# Reading a Mixed Surface: A Nanobody on a Winged-Helix Domain

## The site and its chemical problem

The site in this talk asked a binder to do two different jobs at once. On one side lay the target's first strand, with a bulky aromatic residue, W2, beside the greasy M1, and with V98 nearby in a loop. On the other side lay a charged patch, where the basic R39 sat among the acids E42 and E48. A binder had to cover the oily part and also place its own charges sensibly on the patch.

The target was a winged helix-turn-helix domain-containing protein from Nocardioides, a fold best known for binding DNA. The binder was a nanobody, a single antibody domain that reaches its target mainly through three loops, CDR1, CDR2 and CDR3. Every structure and every binding outcome described here was computed by a prediction model, not measured, so whether any of these designs really binds is unknown.

The target sequence: MWEVQDVRLDPSTRRVWRGADEVVLSRKEFDLVHALISRAGEIVTRDELMRDVWHTSFWSSSKTIDVHLGWVRRKLGDDTRRPTLITTIRGRGLRFEVSAPVHGRASV

The starting nanobody, numbered straight along the chain: DVQLQESGGGLVQAGGSLRLSCAASGSLSSVNVLGWWRQAPGKEREFVARITFGGITRLADSVKGRFTISIDSAENTLALQMNRLKPEDTAVYYCFALGAGLYWGQGTQVTVSS

Here is the predicted structure of the unmutated complex.
């Protein structure tokens, strides 16, 4: 089980929630969120995502990441203009944010 | 809940070594990974290293070959061995735990003098 912000993801059942609401993701959408939330706060490169989610090193297909990210943001209720869950770090990759807007806060 | 307590920070000359420790306690069955982040003055927190209880590790490219992360699962103690330290490694180092929640320690200062 992974939980960051109000997103919960269970790899054993392949289920995900935003707050109280279960969210139905496609297989690749789930794998994308799983790869990011399990590395929350880290920048995950597009090469890593293609390798880990799409099982390829051929990065000319990086548009598939952006398409799936758009669907994920919509389904999770993340703002596509100013996202608070999954951000694009230009020139670096994607990051599942540990908190919005303040980085590194502990749960106390 | 999970409690994390760091130790081992200090002042060291460039090229030197330090070993950081983090004692983890509480609801550890909900934790999937333990690791280290760091924050230099005026910069964002950045990932350093993580380890699973099964010993699977990941290190940031900037520290690969110089830092080693390990865990003593009998004592629930996380360690970061830092070798060939550089002034750019100067930061507050935070222990973290991630799983069914995200938890941080209070941090320990590492200062690398040139």
């Amino acid at each position: 089980m992974w939980e960051v912000q109000d997103v919960r993801l269970d790899p054993s059942t392949r289920r995900v929630w935003r707050g109280a609401d279960e969210v139905v993701l496609s297989r690749k959408e789930f794998d994308l969120v799983h790869a990011l939330i399990s590395r929350a706060g880290e920048i995950v490169t597009r090469d890593e995502l293609m390798r880990d989610v799409w099982h390829t090193s051929f990065w000319s297909s990086s548009k598939t990441i952006d398409v799936h990210l758009g669907w994920v943001r919509r389904k999770l209720g993340d703002d596509t203009r100013r996202p608070t869950l999954i951000t694009t770090i230009r020139g670096r990759g994607l990051r599942f944010e540990v908190s919005a807007p303040v980085h590194g806060r502990a749960s106390v | 809940d999970v409690q994390l307590q760091e130790s081992g920070g200090g002042l060291v000359q460039a090229g030197g070594s330090l070993r950081l420790s983090c004692a983890a306690s509480g609801s550890l069955s909900s934790v999937n990974v333990l690791g280290w982040w760091r924050q230099a003055p005026g910069k964002e927190r950045e990932f350093v290293a993580r380890i699973t209880f099964g010993g699977i590790t990941r290190l940031a490219d900037s520290v690969k070959g110089r830092f080693t992360i390990s865990i003593d699962s009998a004592e629930n103690t996380l360690a970061l061995q830092m070798n060939r330290l550089k002034p750019e490694d100067t930061a507050v180092y935070y222990c973290f735990a991630l799983g069914a929640g995200l938890y941080w320690g209070q941090g320990t200062q590492v200062t690398v003098s040139s």

In the starting model, CDR1 and CDR3 of the binder covered the oily side. N32 and V33 packed against the target's W2, as did L98, while A100 packed on M1 and L102 on V98. The binder's G99 joined its backbone to that of the target's E3. On the charged side, R50 and R58 in CDR2 formed salt bridges with the target's acids, and the framework residues W37 and F47 rested on G41 and E42. Each design below was one change, or a pair, made to the best design so far, which I call the baseline.

## CDR1 over W2, and a turn of CDR2

The first design carried the edit N32A in CDR1, and it was a much poorer predicted binder than the starting design. N32 had packed on the target's W2, and its side chain had hydrogen-bonded to the backbone of M1. With alanine there, the model no longer settled on a trustworthy placement of the binder, so there were no new contacts to read. A likely reason is size and polarity: alanine is too short to cover W2 as asparagine did, and it cannot make the hydrogen bond. The baseline stayed as it was.

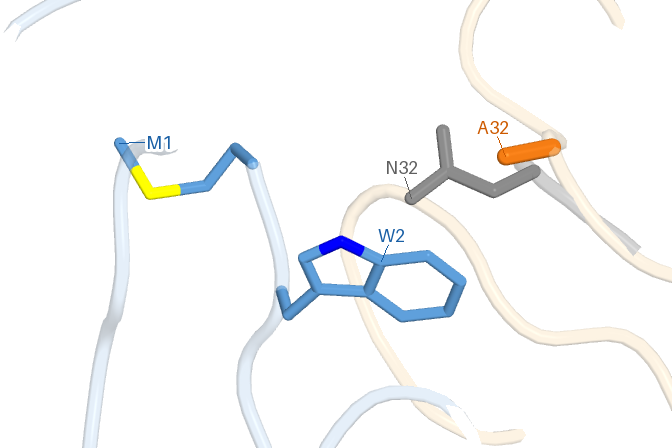
Close-up of N32A laid onto the earlier design's pose, with the old side chain in gray, the new one in orange and the target's M1 and W2 in blue. Throughout, dashed lines are the polar contacts of just the one model drawn; a bond that most other predictions lack is treated as absent in the text.

The next design changed a glycine in CDR2, G54A, and was predicted to bind about as well as the baseline. Neither the glycine nor the alanine had any steady contact with the target. An added methyl group facing no partner would be expected to matter little, and the edit was not carried forward.

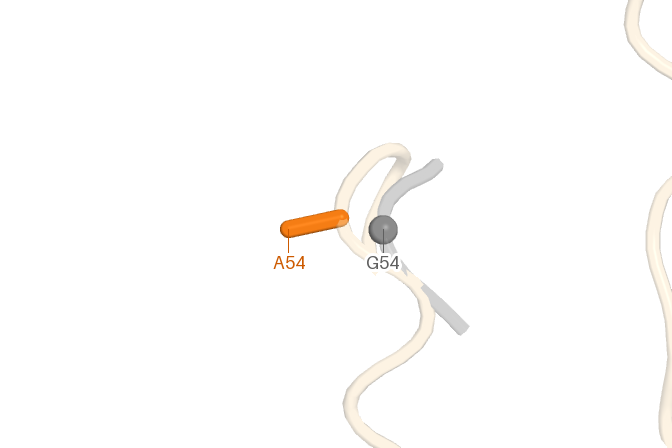
Close-up of G54A, where no target residue is near enough to be drawn.

## CDR3 beside V98 and E3

L102A, near the end of CDR3, came next, and this design was a better predicted binder than the baseline. The leucine had packed on the target's V98, whereas the alanine only grazed V98 and E3. On paper that looks like a loss. Elsewhere, though, the binder's L98 gained packing on the target's A40, while R50 gave up its hydrogen bond to the backbone of S38 and came near the like-charged R39. Perhaps the smaller side chain let the binder sit differently, but these mixed contacts do not fully explain the gain. L102A became part of the baseline.

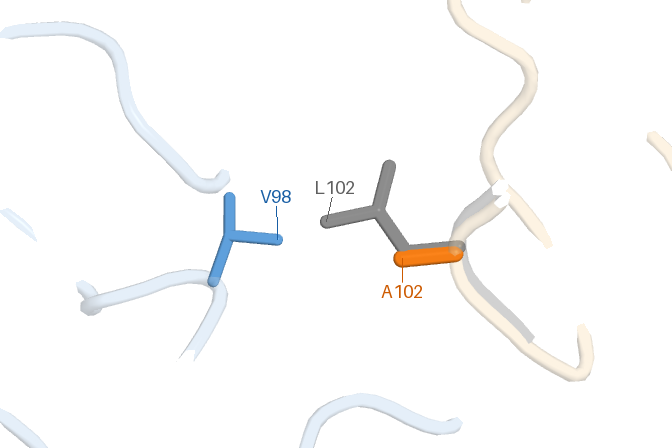
Close-up of L102A beside the target's V98.

Two CDR3 glycines were then replaced together, G99T+G101D, and the pair was predicted to be strongly damaging. In the baseline, both glycines had joined their backbones to that of the target's E3. The edited binder had no reliable modelled placement, so the fate of those bonds is unknown. Both edits added side chains where there had been none, and D101 also brought a negative charge close to the acidic E3, but this design could not say which edit did the harm. The baseline kept both glycines.

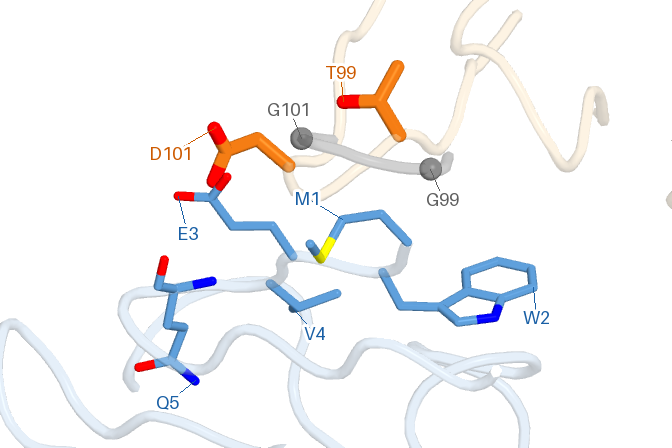
Close-up of G99T+G101D laid onto the earlier design's pose, with the target's M1, W2, E3, V4 and Q5.

A gentler change at the second of those positions, G101S, was also a far poorer predicted binder. Serine is small and uncharged, yet the model again lost its confident placement against the target. Since charge cannot be blamed here, the likelier problem is that even a small side chain was unwelcome where the G101 backbone met E3. The glycine stayed.

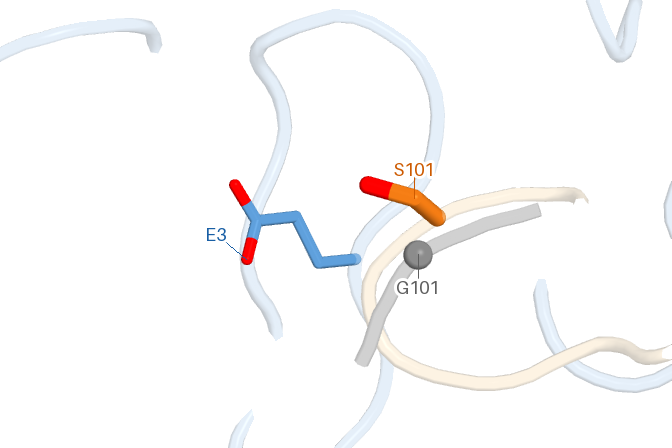
Close-up of G101S laid onto the earlier design's pose, with the target's E3.

## CDR1 and CDR3 around M1, W2 and E3

Attention returned to CDR1 with V33W, and the design was expected to be a much weaker binder. V33 had packed on the target's W2, and one might hope that a second aromatic ring would stack there. Instead, no dependable pose came out. Tryptophan is far larger than valine, so crowding is the simplest inference. V33 remained in the baseline.

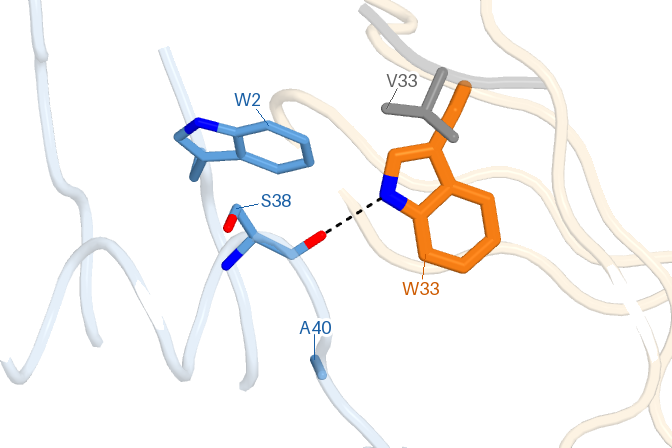
Close-up of V33W near the target's W2, S38 and A40.

One position earlier, N32K put a long, positively charged side chain where N32A had put a short one. It was tolerated, with predicted binding about level with the baseline. The lysine gave up asparagine's hydrogen bond to the backbone of M1 but packed on both M1 and W2. Its long carbon chain probably made up for the lost bond by covering more of the oily surface. A level result was not enough to displace the baseline, so N32 stayed for the moment.

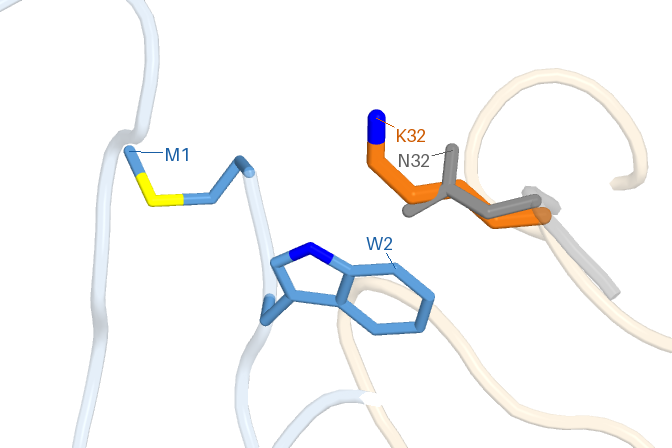
Close-up of N32K with the target's M1 and W2.

Then A100P changed the middle of CDR3, between the two glycines, and proved a far poorer predicted binder. A100 had touched the target's M1 and E3 only lightly, so little side-chain packing was at stake. What proline does bring is a stiff ring that restricts the backbone, which may have disturbed a loop whose neighboring residues held E3 through their backbones. No trustworthy pose was left to test that idea, and the alanine was kept.

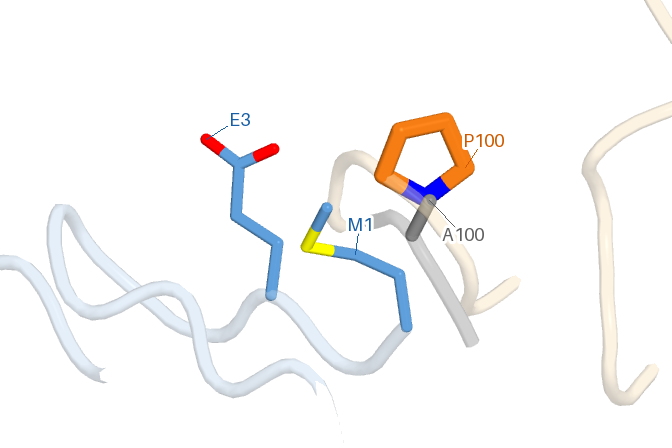
Close-up of A100P with the target's M1 and E3.

G99S, the mildest change yet at this glycine, was likewise predicted to be strongly damaging. G99 had made a backbone-to-backbone hydrogen bond with the target's E3, and with serine the model found no convincing arrangement. So small a side chain makes lack of room a reasonable inference, as at G101. The baseline did not move.

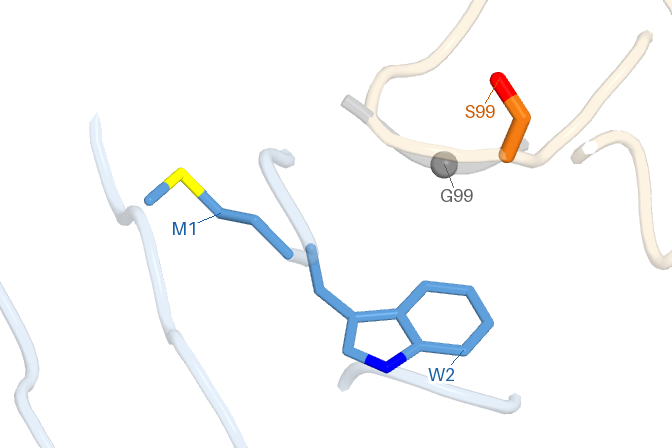
Close-up of G99S with the target's M1 and W2.

At the same position, G99E tried a longer, acidic side chain, and the result was again a much weaker expected binder. The placement was lost once more, along with any view of the bond to E3. Glutamate adds bulk and also a negative charge near the target's own E3, and either could have contributed. Glycine was retained.

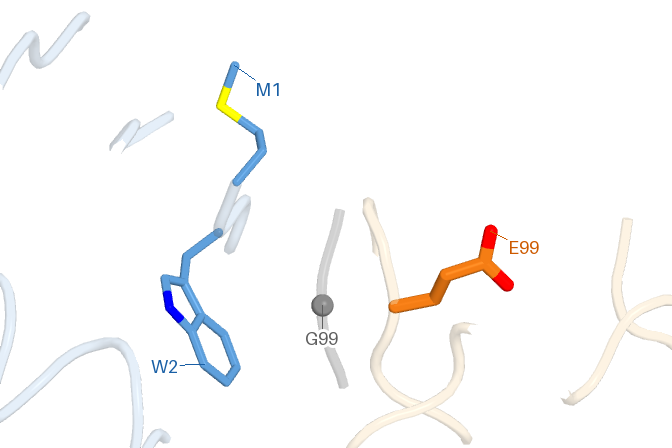
Close-up of G99E with the target's M1 and W2.

The following design paired two oily edits, V33I+G99L, one in CDR1 and one in CDR3, and it too was a far poorer predicted binder. V33 had packed on W2, and G99 had bonded to the backbone of E3. Isoleucine is only slightly larger than valine, while leucine is very much larger than glycine, so the change at G99 is the easier one to suspect. The pair alone could not settle it, and neither edit was carried forward.

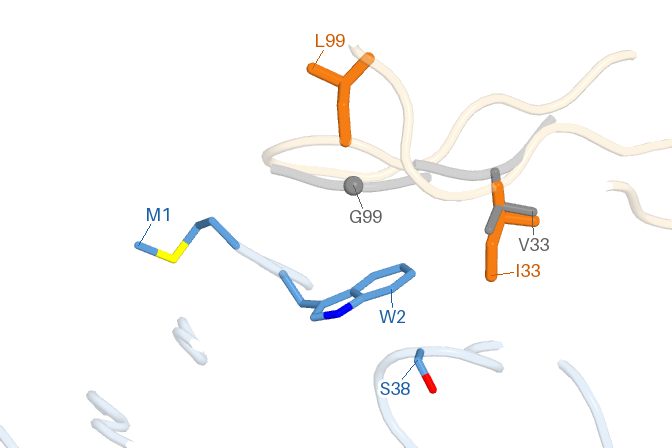
Close-up of V33I+G99L laid onto the earlier design's pose, with the target's M1, W2 and S38.

## The charged patch, and V98 once more

In CDR2, R58K swapped one positive side chain for another, and the design was a better predicted binder. R58 had formed salt bridges with both E42 and E48 of the target, but it also lay close to the like-charged R39. K58 kept only the bridge to E48, and the close approach to R39 was gone. The inference is that easing this repulsion was worth more than the second salt bridge, particularly as the binder's R50 still paired with E42. The baseline now carried L102A and R58K.

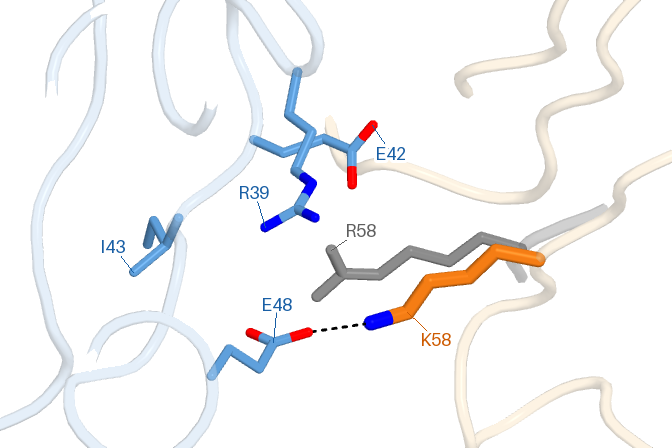
Close-up of R58K with the target's R39, E42, I43 and E48.

Back at the end of CDR3, A102S altered the alanine that had entered earlier, and it made a poorer predicted binder, by a plain margin but not a collapse. The listed contacts gave no explanation, since alanine and serine both brushed E3 and V98 only lightly. One modest inference is that serine's polar hydroxyl suited the oily neighborhood of V98 less well than a plain methyl group. A102 stayed.

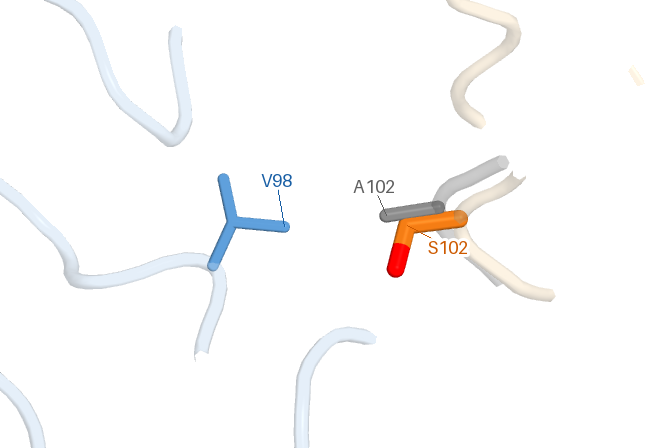
Close-up of A102S beside the target's V98.

## CDR1 revisited, and the middle of the interface

Two neighboring CDR1 residues changed together in N32K+V33T, and this design was predicted to be advantageous. K32 packed on the target's M1 and W2, as it had when tried alone. T33, by contrast, only skimmed W2, where V33 had packed. Elsewhere, the backbone of the binder's A100 gained a hydrogen bond with the backbone of M1. Because N32K alone had been about neutral, T33 may have mattered, or the two may have worked together. That earlier comparison was made before R58K was in place, however, and V33T was never tried by itself, so the credit stays shared. Both edits joined L102A and R58K in the baseline.

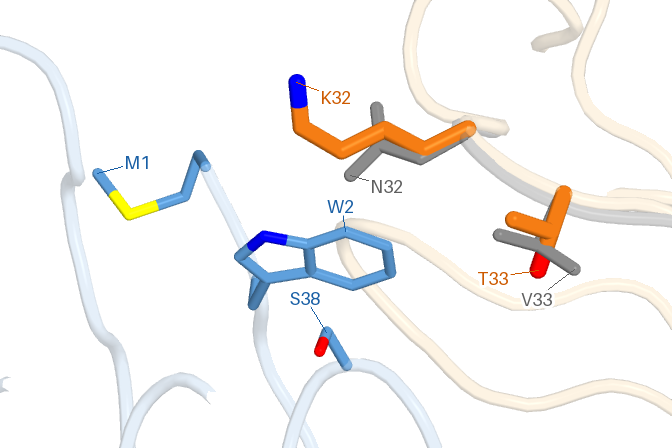
Close-up of N32K+V33T with the target's M1, W2 and S38.

A more distant pair followed, R50Q in CDR2 with F96M in CDR3, written R50Q+F96M, and it was expected to be a far weaker binder. R50 had held a salt bridge to the target's E42 while lying near R39, and F96 had packed on V98. Glutamine carries no charge with which to answer E42, and methionine lacks phenylalanine's aromatic ring. Either loss could have hurt, but with no reliable pose and no single-edit version, the blame cannot be divided. R50 and F96 both stayed.

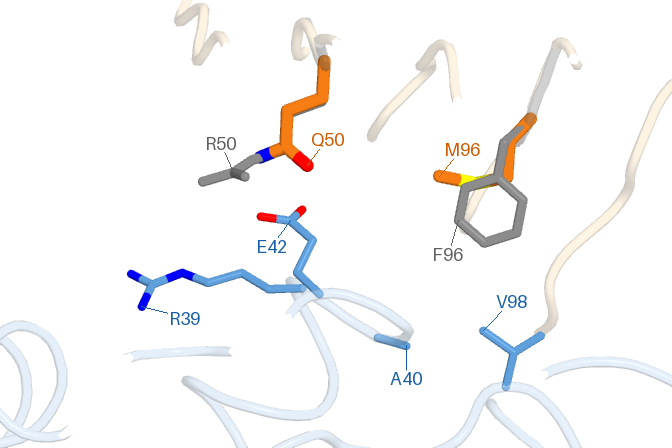
Close-up of R50Q+F96M laid onto the earlier design's pose, with the target's R39, A40, E42 and V98.

## CDR3 against E3, and the quiet flank of CDR2

A100K placed a long, positive side chain at the center of CDR3, and its predicted binding was about the same as the baseline's. The backbone hydrogen bond between A100 and M1 disappeared, while K100 packed on the target's E3. Lysine's positive charge suits an acidic neighbor, so the gain and the loss may have roughly cancelled. The edit was tolerated but not adopted.

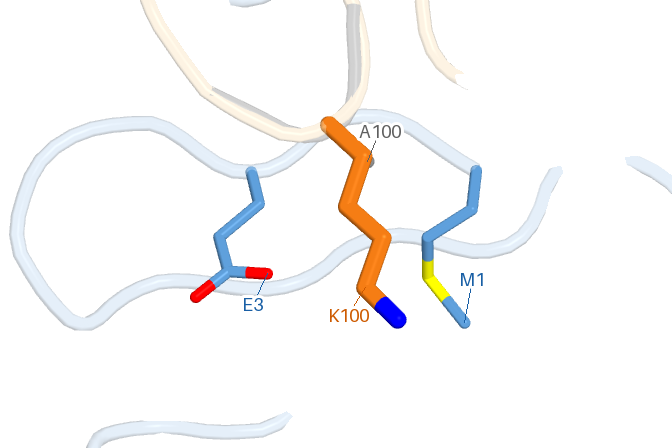
Close-up of A100K with the target's M1 and E3.

With G101Y, the second glycine of CDR3 met a large aromatic side chain, and the outcome was a much poorer predicted binder. The backbone bond from G101 to E3 had been present in the baseline, but the tyrosine version gave no pose worth trusting. If serine was already too much here, tyrosine's far greater bulk would be expected to fare no better. G101 was kept.

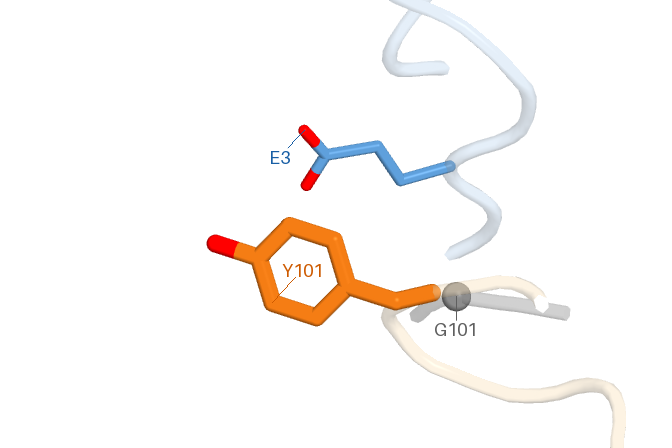
Close-up of G101Y with the target's E3.

T57S, a small trim in CDR2, left predicted binding essentially unchanged. Neither threonine nor serine touched the target steadily, and the two differ by only a methyl group, so a quiet result is what one would expect. The baseline kept its threonine.

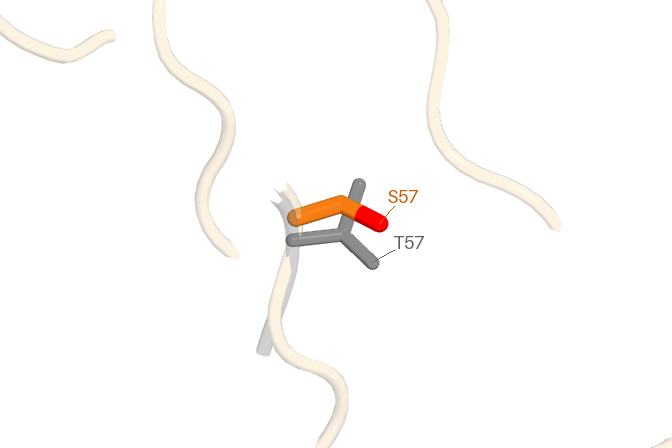
Close-up of T57S, where no target residue is near enough to be drawn.

Last came G99L, this time without a partner edit, and it was predicted to be severely damaging. The baseline's backbone bond between G99 and the target's E3 could no longer be placed with any confidence. Leucine's bulk is the likely trouble, in keeping with every other replacement tried at G99. It also means that the earlier V33I+G99L result needs no contribution from V33I, whose own effect remains unknown.

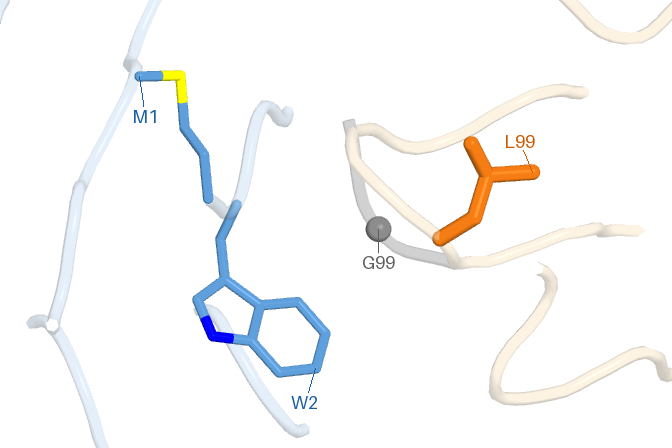
Close-up of G99L with the target's M1 and W2.

## The design that remained

The best design was therefore the baseline set by N32K+V33T, which carried N32K, V33T, R58K and L102A together. It was a far better predicted binder than the starting nanobody, and its interface was modelled with confidence.

The final nanobody: DVQLQESGGGLVQAGGSLRLSCAASGSLSSVKTLGWWRQAPGKEREFVARITFGGITKLADSVKGRFTISIDSAENTLALQMNRLKPEDTAVYYCFALGAGAYWGQGTQVTVSS

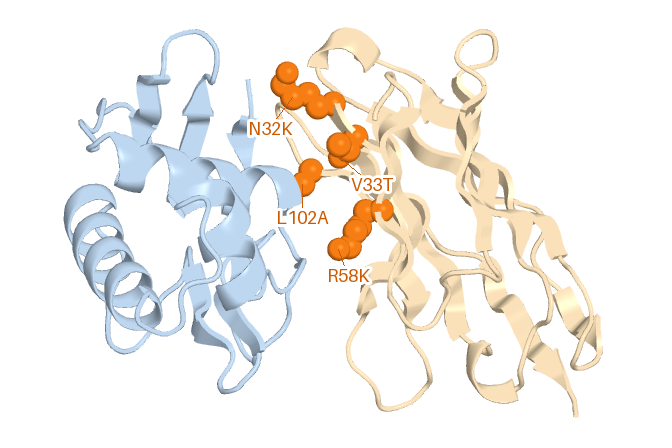
The whole final complex, with the target in pale blue, the binder in pale orange and the side chains that differ from the start shown as orange spheres.

## What this target wants from a binder

The predictions favored a binder that met the target's first strand with glycine backbone. At G99 and G101, every replacement tried was strongly damaging, whether small, large, oily or charged, although one of those designs changed both at once. The safest reading is to leave both glycines alone. Between them, position 100 tolerated lysine but not proline, which argues for keeping that stretch free of stiff residues.

Over M1 and W2, the predictions favored a side chain at position 32 with enough reach to cover them. Asparagine and lysine both served, and alanine did not. At position 33 they spoke against tryptophan, while threonine did well alongside K32, though its separate worth is unproven. Near V98, a small, nonpolar residue at position 102 was favored, since alanine outdid both leucine and serine.

On the charged patch, the predictions favored a positive side chain at position 58 that reached E48 without crowding R39, and lysine did this better than arginine. R50, facing E42, and F96, resting on V98, are best kept together, because changing both was costly and neither was tested alone. Positions 54 and 57 touched nothing steadily, and small edits there changed little, so they are poor places to look for gains.